Fitting a nanobody to the helical face of a GntR family regulator

The site posed a problem of mixed chemistry. On this GntR family transcriptional regulator from Sphingobacteriaceae, acidic and basic side chains lay beside small nonpolar patches, on a mostly helical surface bordered by a strand and a loop. A binder had to cover those patches while giving nearby charges suitable partners. All structures and binding outcomes here were computed, and none was measured.

Target sequence: MFPYKNVINIDKDSKMAVYIQIANAIVNGIRNGTLKAGTHLPGSRELARILSVHRKTVIAAYDELDAQGWINIFPRRYVAVSERIPSLNPRKWNPQTA

Starting nanobody: QVQLQESGGGLVQPGGSLRLSCAASGFVDDITRMRWYRQAPGEEREFVAFITRFSGYTNYADSVKGRFTISRDNGKNTLYLQMNSLKPEDTAVYFCVARDFDADDSWGQGTQVTVSS

Predicted complex (target, then binder):
Amino acid sequence: MFPYKNVINIDKDSKMAVYIQIANAIVNGIRNGTLKAGTHLPGSRELARILSVHRKTVIAAYDELDAQGWINIFPRRYVAVSERIPSLNPRKWNPQTA
Amino acid sequence: QVQLQESGGGLVQPGGSLRLSCAASGFVDDITRMRWYRQAPGEEREFVAFITRFSGYTNYADSVKGRFTISRDNGKNTLYLQMNSLKPEDTAVYFCVARDFDADDSWGQGTQVTVSS
Repeated sequence: MFPYKNVINIDKDSKMAVYIQIANAIVNGIRNGTLKAGTHLPGSRELARILSVHRKTVIAAYDELDAQGWINIFPRRYVAVSERIPSLNPRKWNPQTA
Repeated sequence: QVQLQESGGGLVQPGGSLRLSCAASGFVDDITRMRWYRQAPGEEREFVAFITRFSGYTNYADSVKGRFTISRDNGKNTLYLQMNSLKPEDTAVYFCVARDFDADDSWGQGTQVTVSS
């Protein structure tokens, strides 16, 4: 099991939004192979409890990860690492585009 | 739960521009992602563009990249699609779509865009 609490080190004093910190940590786990394709992630309520953050923050992270092809959200069922990991340059993971 | 109303469609000549709007009402705080789809007569609905609520990450279908720009007004819960260099193949009904926290989609009624001489 991926050790979400130990790997996702949230810094609430950082300039980086917490949902981006969560998303970055999950991307790093995918890139380094500790989160394998098809691995189920906790539901948003469960991860929020593990990380002591609001559920909205986890939803934001999950939506960014899904939007950029790192995970798949299956409504009312589960969330999983994508079977097709993006071929994007690892240094170009950037959730901010507006 | 979320209600969507598109506007701004119309008739325009090739090379022209239009700006579509989509006003969201109801449970708008539950929206995570907004999208535009289009459907030409006798064809399936085609993805056009999306924008994520929190970071504003955007993505476009290849057929519209460089010509269309998706955006939103943070204060008014309004989605926009700026369409430039319009071509006859852009003729379609354009739909606004909102995804909520449960990843369920709500669809607008659509607005007609016609590109013709």

Residues were numbered sequentially along each chain, not by an antibody scheme. Each candidate was built on the incumbent, the best design up to that point, and compared with it.

The first candidate combined p.Ser55Thr and p.Tyr57Lys and was predicted to bind far more weakly than the starting design. In the binder's CDR2, Ser55 had hydrogen-bonded to target Glu64 and, through a backbone contact, to Tyr19, while Tyr57 lay against target Ala67 and Gln68. The candidate could not be placed reliably, so neither substitution could be singled out, and both were dropped.

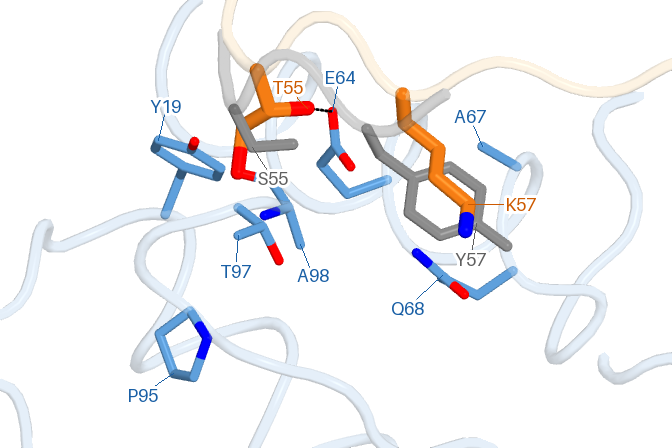
The p.Ser55Thr and p.Tyr57Lys substitutions near target Tyr19, Glu64, Ala67 and Gln68, with old side chains gray, new ones orange and target residues blue. In every panel, a dashed line is a polar contact in that particular model; a bond that most other predictions lack is treated as absent in the text.

Applying p.Tyr57Ser alone lowered predicted binding. The serine hydrogen-bonded to target Glu64, but the ring's contact with Ala67 and Gln68 was gone and the binder shifted. A small polar group apparently could not make up for the lost surface, and Tyr57 stayed.

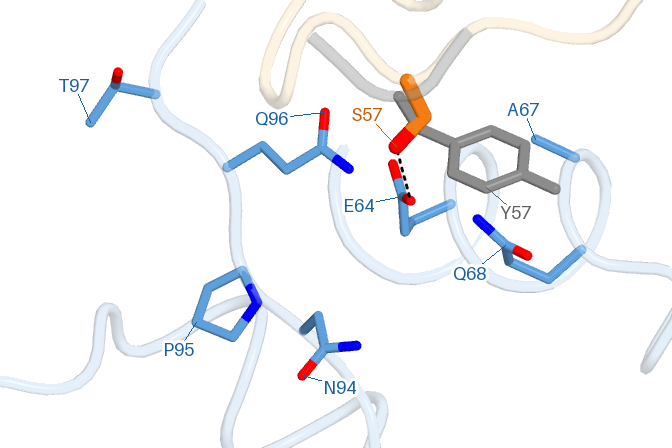
The p.Tyr57Ser substitution beside target Glu64, Ala67 and Gln68.

With p.Arg33Tyr in CDR1, binding was likely to be much poorer. Arg33 had formed salt bridges with target Asp63 and Asp66, hydrogen-bonded to the Asp63 backbone and rested against Ala67. No dependable binding mode emerged for the tyrosine, probably because a neutral ring could not satisfy the neighbouring carboxylates. The arginine was retained.

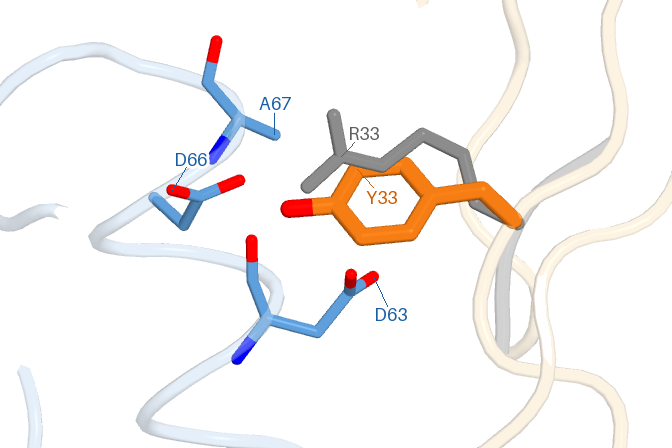
The p.Arg33Tyr variant laid onto the earlier pose, with target Asp63, Asp66 and Ala67.

With p.Tyr57Arg and p.Phe101Tyr together, the modelled hold on the target tightened. Arg57 kept the contact with target Ala67 and Gln68 and added a salt bridge to Glu64, a natural fit for a long chain with a charged tip. In CDR3, Tyr101 lay against target Lys56 and Ile59 as the phenylalanine had. The pose moved, bringing binder Phe47 and Phe50 against target Trp93 and breaking the hydrogen bond from binder Thr52 to Glu64. The gain could not be divided between the substitutions, and both entered the new incumbent.

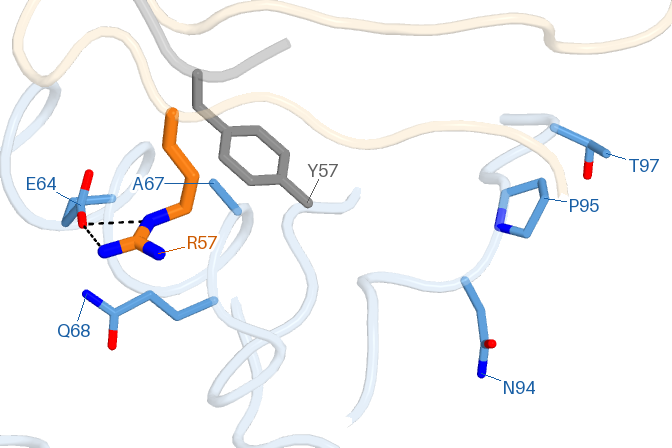
The p.Tyr57Arg substitution beside target Glu64, Ala67 and Gln68.

The next candidate carried p.Thr32Ile and was computed to bind more strongly than the incumbent. Thr32 in CDR1 had only grazed target Ile59 and Asp63, whereas isoleucine settled against Asp63. Binder Asp102 also gained a backbone hydrogen bond with target Arg76. The slightly larger branched side chain seemed to fill the gap better, and it was carried forward.

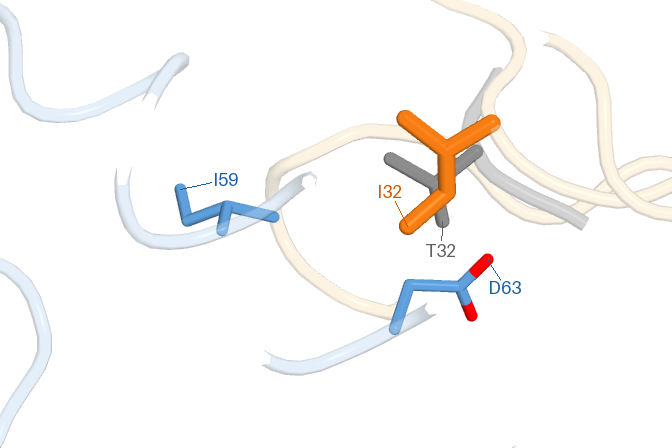
The p.Thr32Ile substitution near target Ile59 and Asp63.

When p.Ile32Tyr and p.Arg99Val were applied, predicted binding fell sharply. Tyr32 reached target Ile59 and Ile73 as well as Asp63, while Val99 in CDR3 lost the arginine's faint contact with target Pro75. The binder shifted, so that its Thr52 met Asp63 and its Tyr101 met Ser44 and Tyr62. In exchange, binder Phe54 left Tyr19, Tyr101 left Lys56 and Ala103 left Pro75. The new contacts appeared to be a poor trade for the old, and neither substitution was kept.

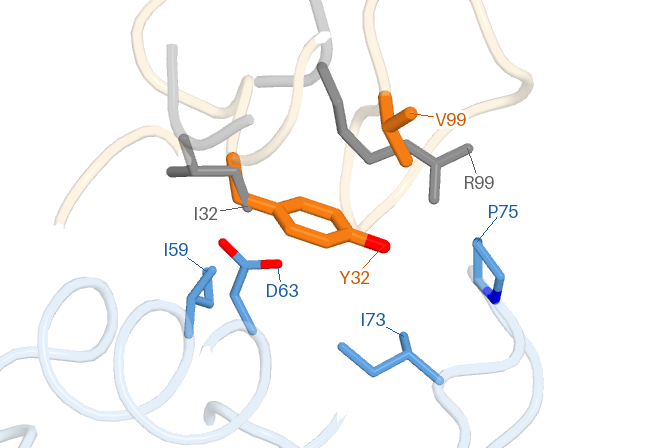
The p.Ile32Tyr and p.Arg99Val substitutions with target Ile59, Asp63, Ile73 and Pro75.

The reversion p.Tyr101Phe was expected to make binding much poorer. In a shifted pose, the ring left target Lys56 and lay among Ser44, Ile59, Tyr62 and Ile73. Binder Arg99 gained contact with Ile73 and a salt bridge to Asp66, but Ala103 lost Pro75. This isolated the hydroxyl as important in this background. No hydrogen bond explained its role, though it may have discouraged the ring from entering the other site. Tyr101 remained.

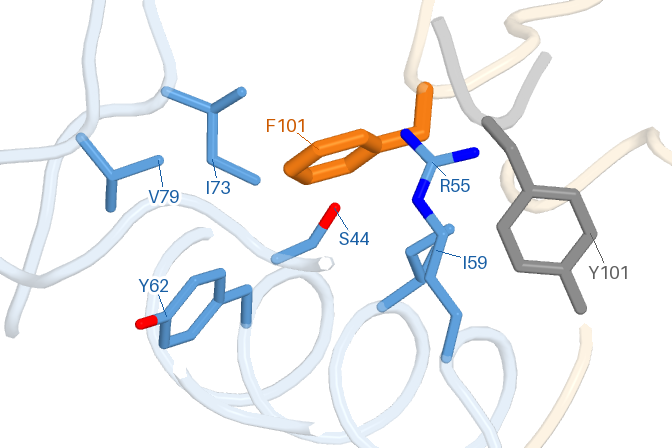
The p.Tyr101Phe substitution, with the old binder laid onto the new pose, near target Ser44, Ile59, Tyr62 and Ile73.

With p.Ile32His and p.Ser55Leu, the predicted hold loosened greatly. Ile32 had rested against target Asp63 and Ser55 had hydrogen-bonded to Glu64, but the candidate's position on the target was uncertain. Leucine could not supply the serine's hydroxyl, although the histidine might also have been responsible. Both were discarded.

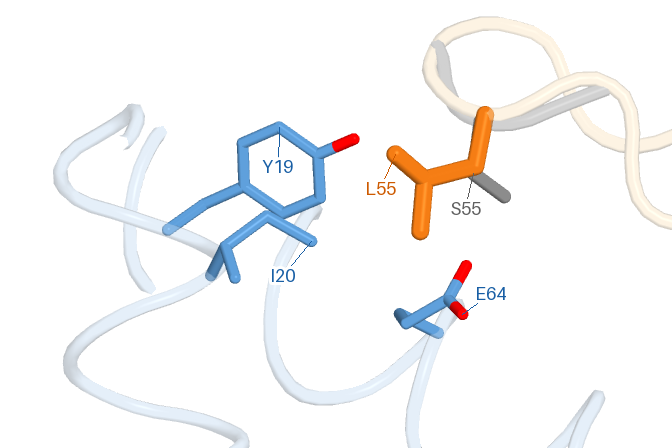
The p.Ser55Leu substitution laid onto the earlier pose, near target Tyr19, Ile20 and Glu64.

A candidate pairing p.Ser55Val with p.Ala103Leu was predicted to bind far more weakly than the incumbent. Valine removed the hydroxyl that had bonded to target Glu64, and leucine enlarged the CDR3 residue that had touched target Pro75. No trustworthy complex was obtained to show the new contacts, and the incumbent stood.

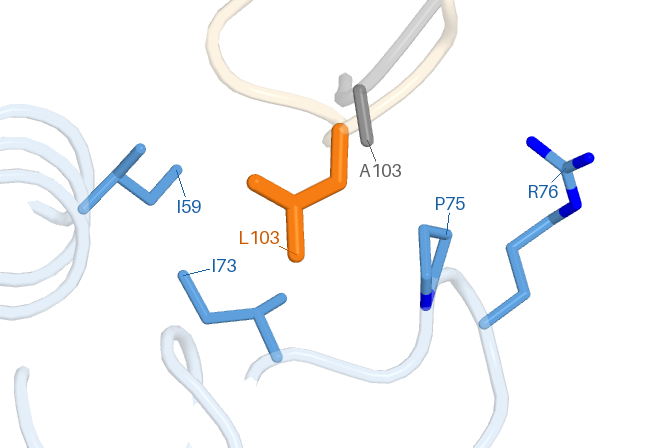
The p.Ala103Leu substitution near target Ile59, Ile73, Pro75 and Arg76.

Applying p.Arg33Lys and p.Arg35Val in CDR1 sent predicted binding steeply down. Arg35 had no lasting contact with the target, while Arg33 had engaged Asp63, Asp66 and Ala67. Lysine kept the charge but lacked the broad guanidinium group that can bond in several directions. That was a plausible cause, but the pose was unresolved and a supporting role for Arg35 could not be excluded. Both arginines stayed.

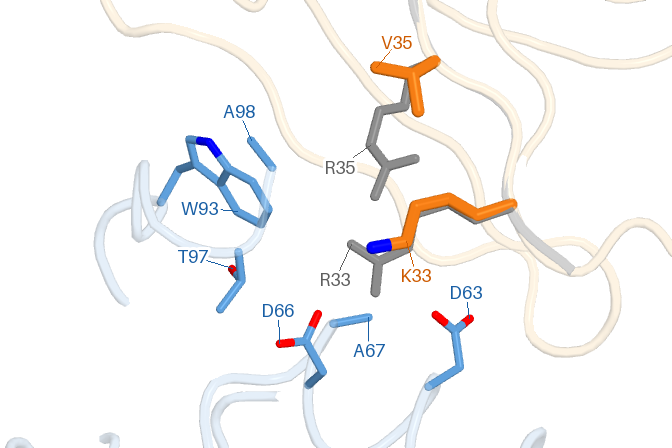
The p.Arg33Lys and p.Arg35Val variant laid onto the earlier pose, with target Asp63, Asp66, Ala67 and Trp93.

When p.Ala103Leu was made alone, binding was likely to be better. Leucine met target Pro75 as alanine had, presumably covering more of its nonpolar ring. This pointed to Val55 as the liability in the earlier pair. The leucine joined the incumbent.

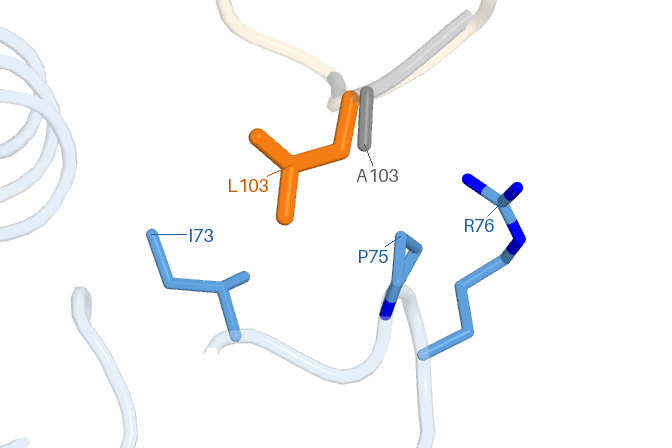
The p.Ala103Leu substitution beside target Ile73, Pro75 and Arg76.

With p.Asn59Tyr in CDR2, the computed hold loosened a great deal. Asn59 had no persistent partner on the target, whereas tyrosine lay against Ala67 and hydrogen-bonded to its backbone. The binder also shifted, suggesting that making room for the ring cost more than these contacts returned. Asn59 was retained.

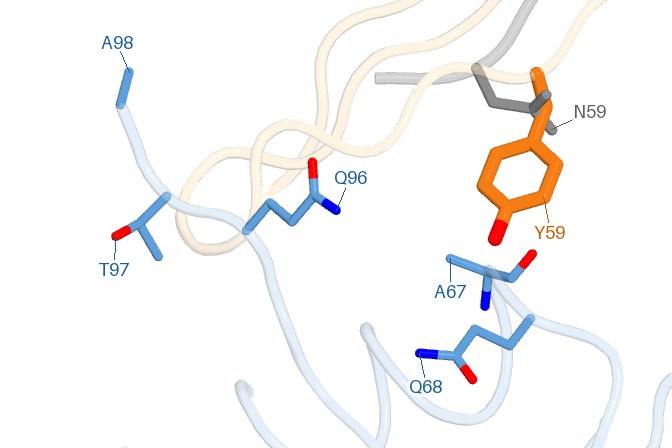
The p.Asn59Tyr substitution near target Ala67, Gln68 and Thr97.

Evaluated next, p.Leu103Ile was predicted to bind about as strongly as the incumbent. Isoleucine kept the contact with target Pro75, and the backbone hydrogen bond with Arg76 passed from binder Asp102 to Ile103. Binder Phe50 and Asn59 also touched target Trp93. Either aliphatic shape seemed adequate, and Leu103 stayed.

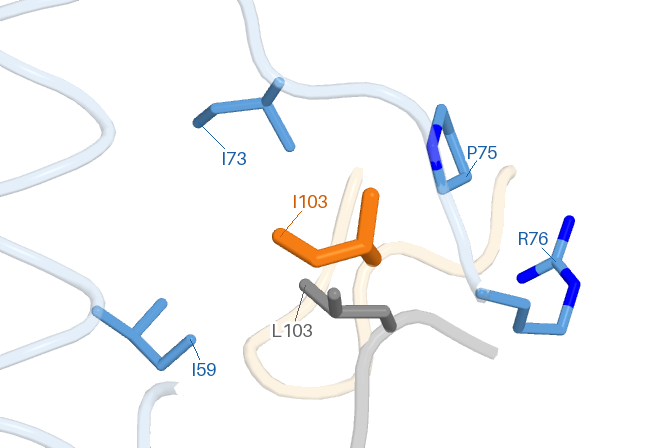
The p.Leu103Ile substitution beside target Ile73, Pro75 and Arg76.

Introducing p.Tyr101Thr made predicted binding drop markedly. Threonine still touched target Lys56 but no longer reached Ile59. Together with the phenylalanine result, this suggested that neither a ring nor a hydroxyl sufficed by itself, and the tyrosine was kept.

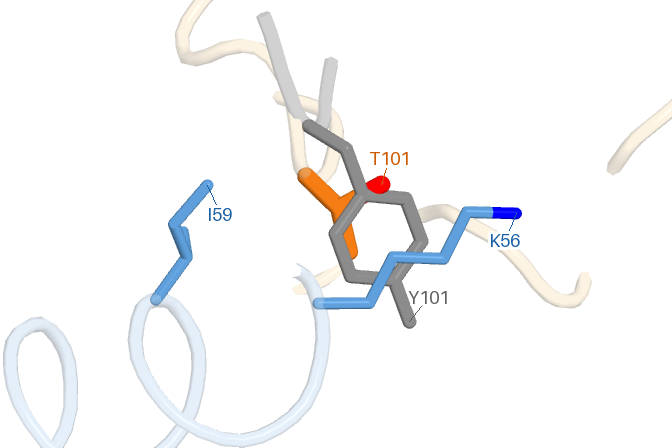
The p.Tyr101Thr substitution with target Lys56 and Ile59.

If p.Asp30Ser and p.Arg57Tyr were made, binding was expected to be poorer. Asp30 in CDR1 had formed a salt bridge with target Lys56, which serine did not replace. Tyr57 still covered Ala67 and Gln68 but gave up the salt bridge to Glu64. Lost charge pairing was the likely cause, though the share of each position was unknown, and the incumbent was unchanged.

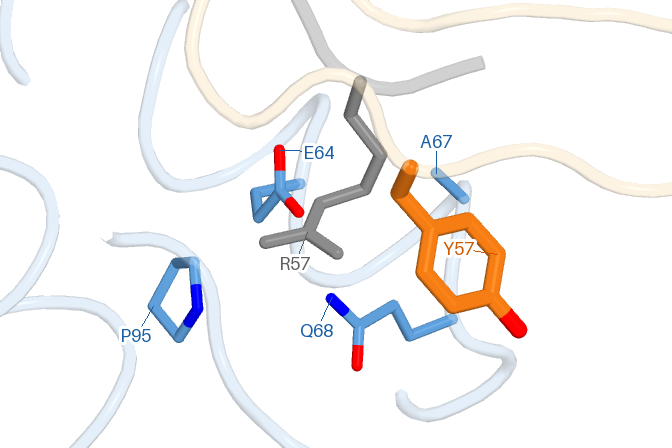
The p.Arg57Tyr substitution beside target Glu64, Ala67 and Gln68.

With p.Phe50Tyr and p.Asn59Arg in CDR2, the modelled hold slackened. Tyr50 lay against target Ala67 as phenylalanine had, and Arg59 added a hydrogen bond to that residue's backbone. Binder Arg33, however, lost its own contact with Ala67. Crowding around this small residue was a possible explanation, and neither substitution was adopted.

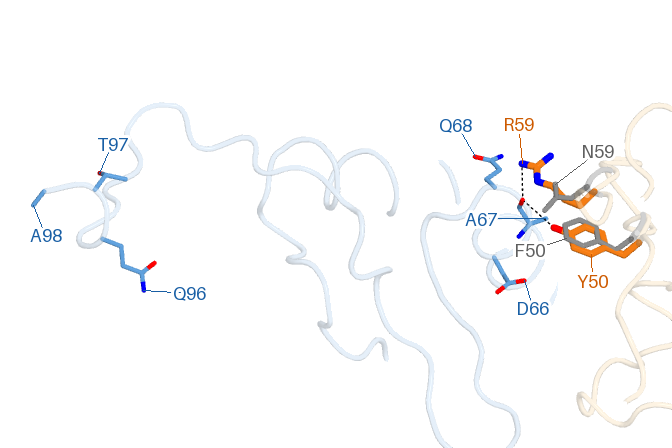
The p.Phe50Tyr and p.Asn59Arg substitutions near target Asp66, Ala67 and Gln68.

The candidate with p.Thr58His was computed to bind about as well as the incumbent. Neither side chain at this CDR2 position engaged the target consistently, which fitted the neutral result. Thr58 remained.

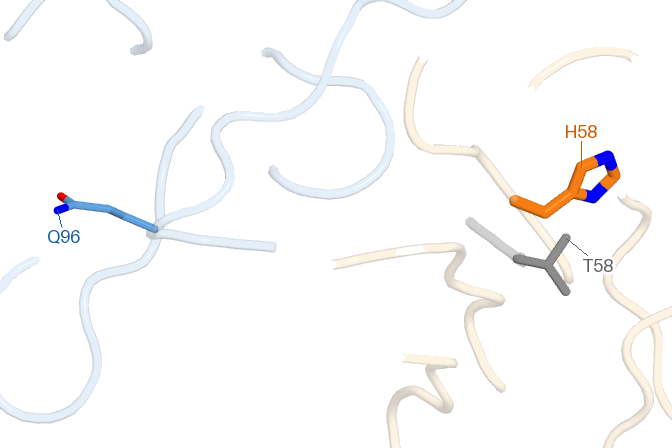
The p.Thr58His substitution near target Gln96.

Applying p.Phe54Thr and p.Asn59Ser in CDR2 reduced predicted binding severely. Phe54 had spanned target Tyr19 and Ala60, whereas threonine reached only Tyr19, and the pose shifted. Position 59 stayed clear of the target with either residue. Loss of the ring was the likelier cause, though it was not tested alone, and both substitutions were dropped.

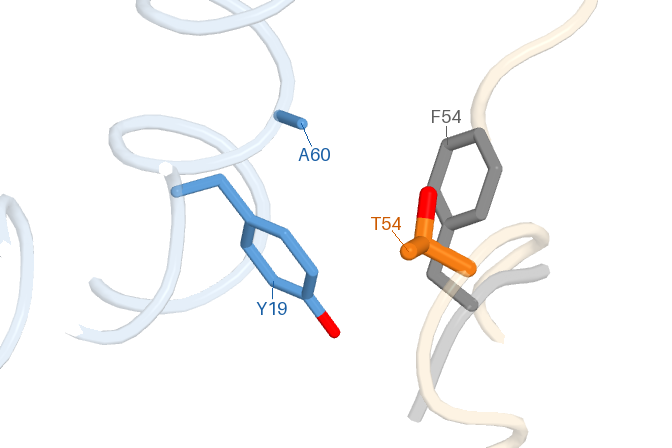
The p.Phe54Thr substitution with target Tyr19 and Ala60.

The best design overall carried p.Thr32Ile, p.Tyr57Arg, p.Phe101Tyr and p.Ala103Leu. It was predicted to bind far more strongly than the starting nanobody, and its interface was modelled with confidence.

Final nanobody: QVQLQESGGGLVQPGGSLRLSCAASGFVDDIIRMRWYRQAPGEEREFVAFITRFSGRTNYADSVKGRFTISRDNGKNTLYLQMNSLKPEDTAVYFCVARDYDLDDSWGQGTQVTVSS

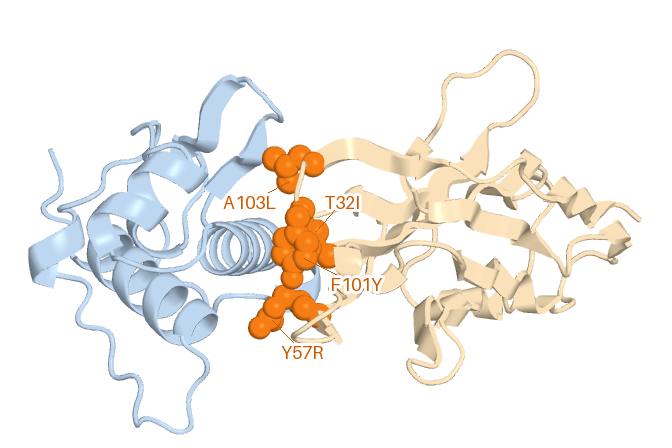
The whole final complex, with the target pale blue, the binder pale orange and the side chains that differ from the start as orange spheres.

The predictions favored a binder that answered the target's acidic helix with Arg33 at Asp63 and Asp66, and with Arg57 and the small hydroxyl of Ser55 at Glu64. Binder acids met the basic residues, with Asp30 at Lys56, Asp102 at Arg55 and Asp104 at Arg76, although none was tested in isolation. Around these charges, the models preferred the binder's Ile32 against Asp63, Phe50 against Ala67, an aromatic Phe54 across Tyr19 and Ala60, tyrosine specifically at 101 against Lys56 and Ile59, and leucine or isoleucine at 103 against Pro75.

The predictions disfavored replacing binder Arg33 or Tyr101, shrinking position 57 to serine, or adding bulk at 59. Larger residues at 55 and rings at 32 also fared badly, though only in paired substitutions. Extra contacts were no guarantee of better predicted binding, especially when the binder moved and gave up existing ones.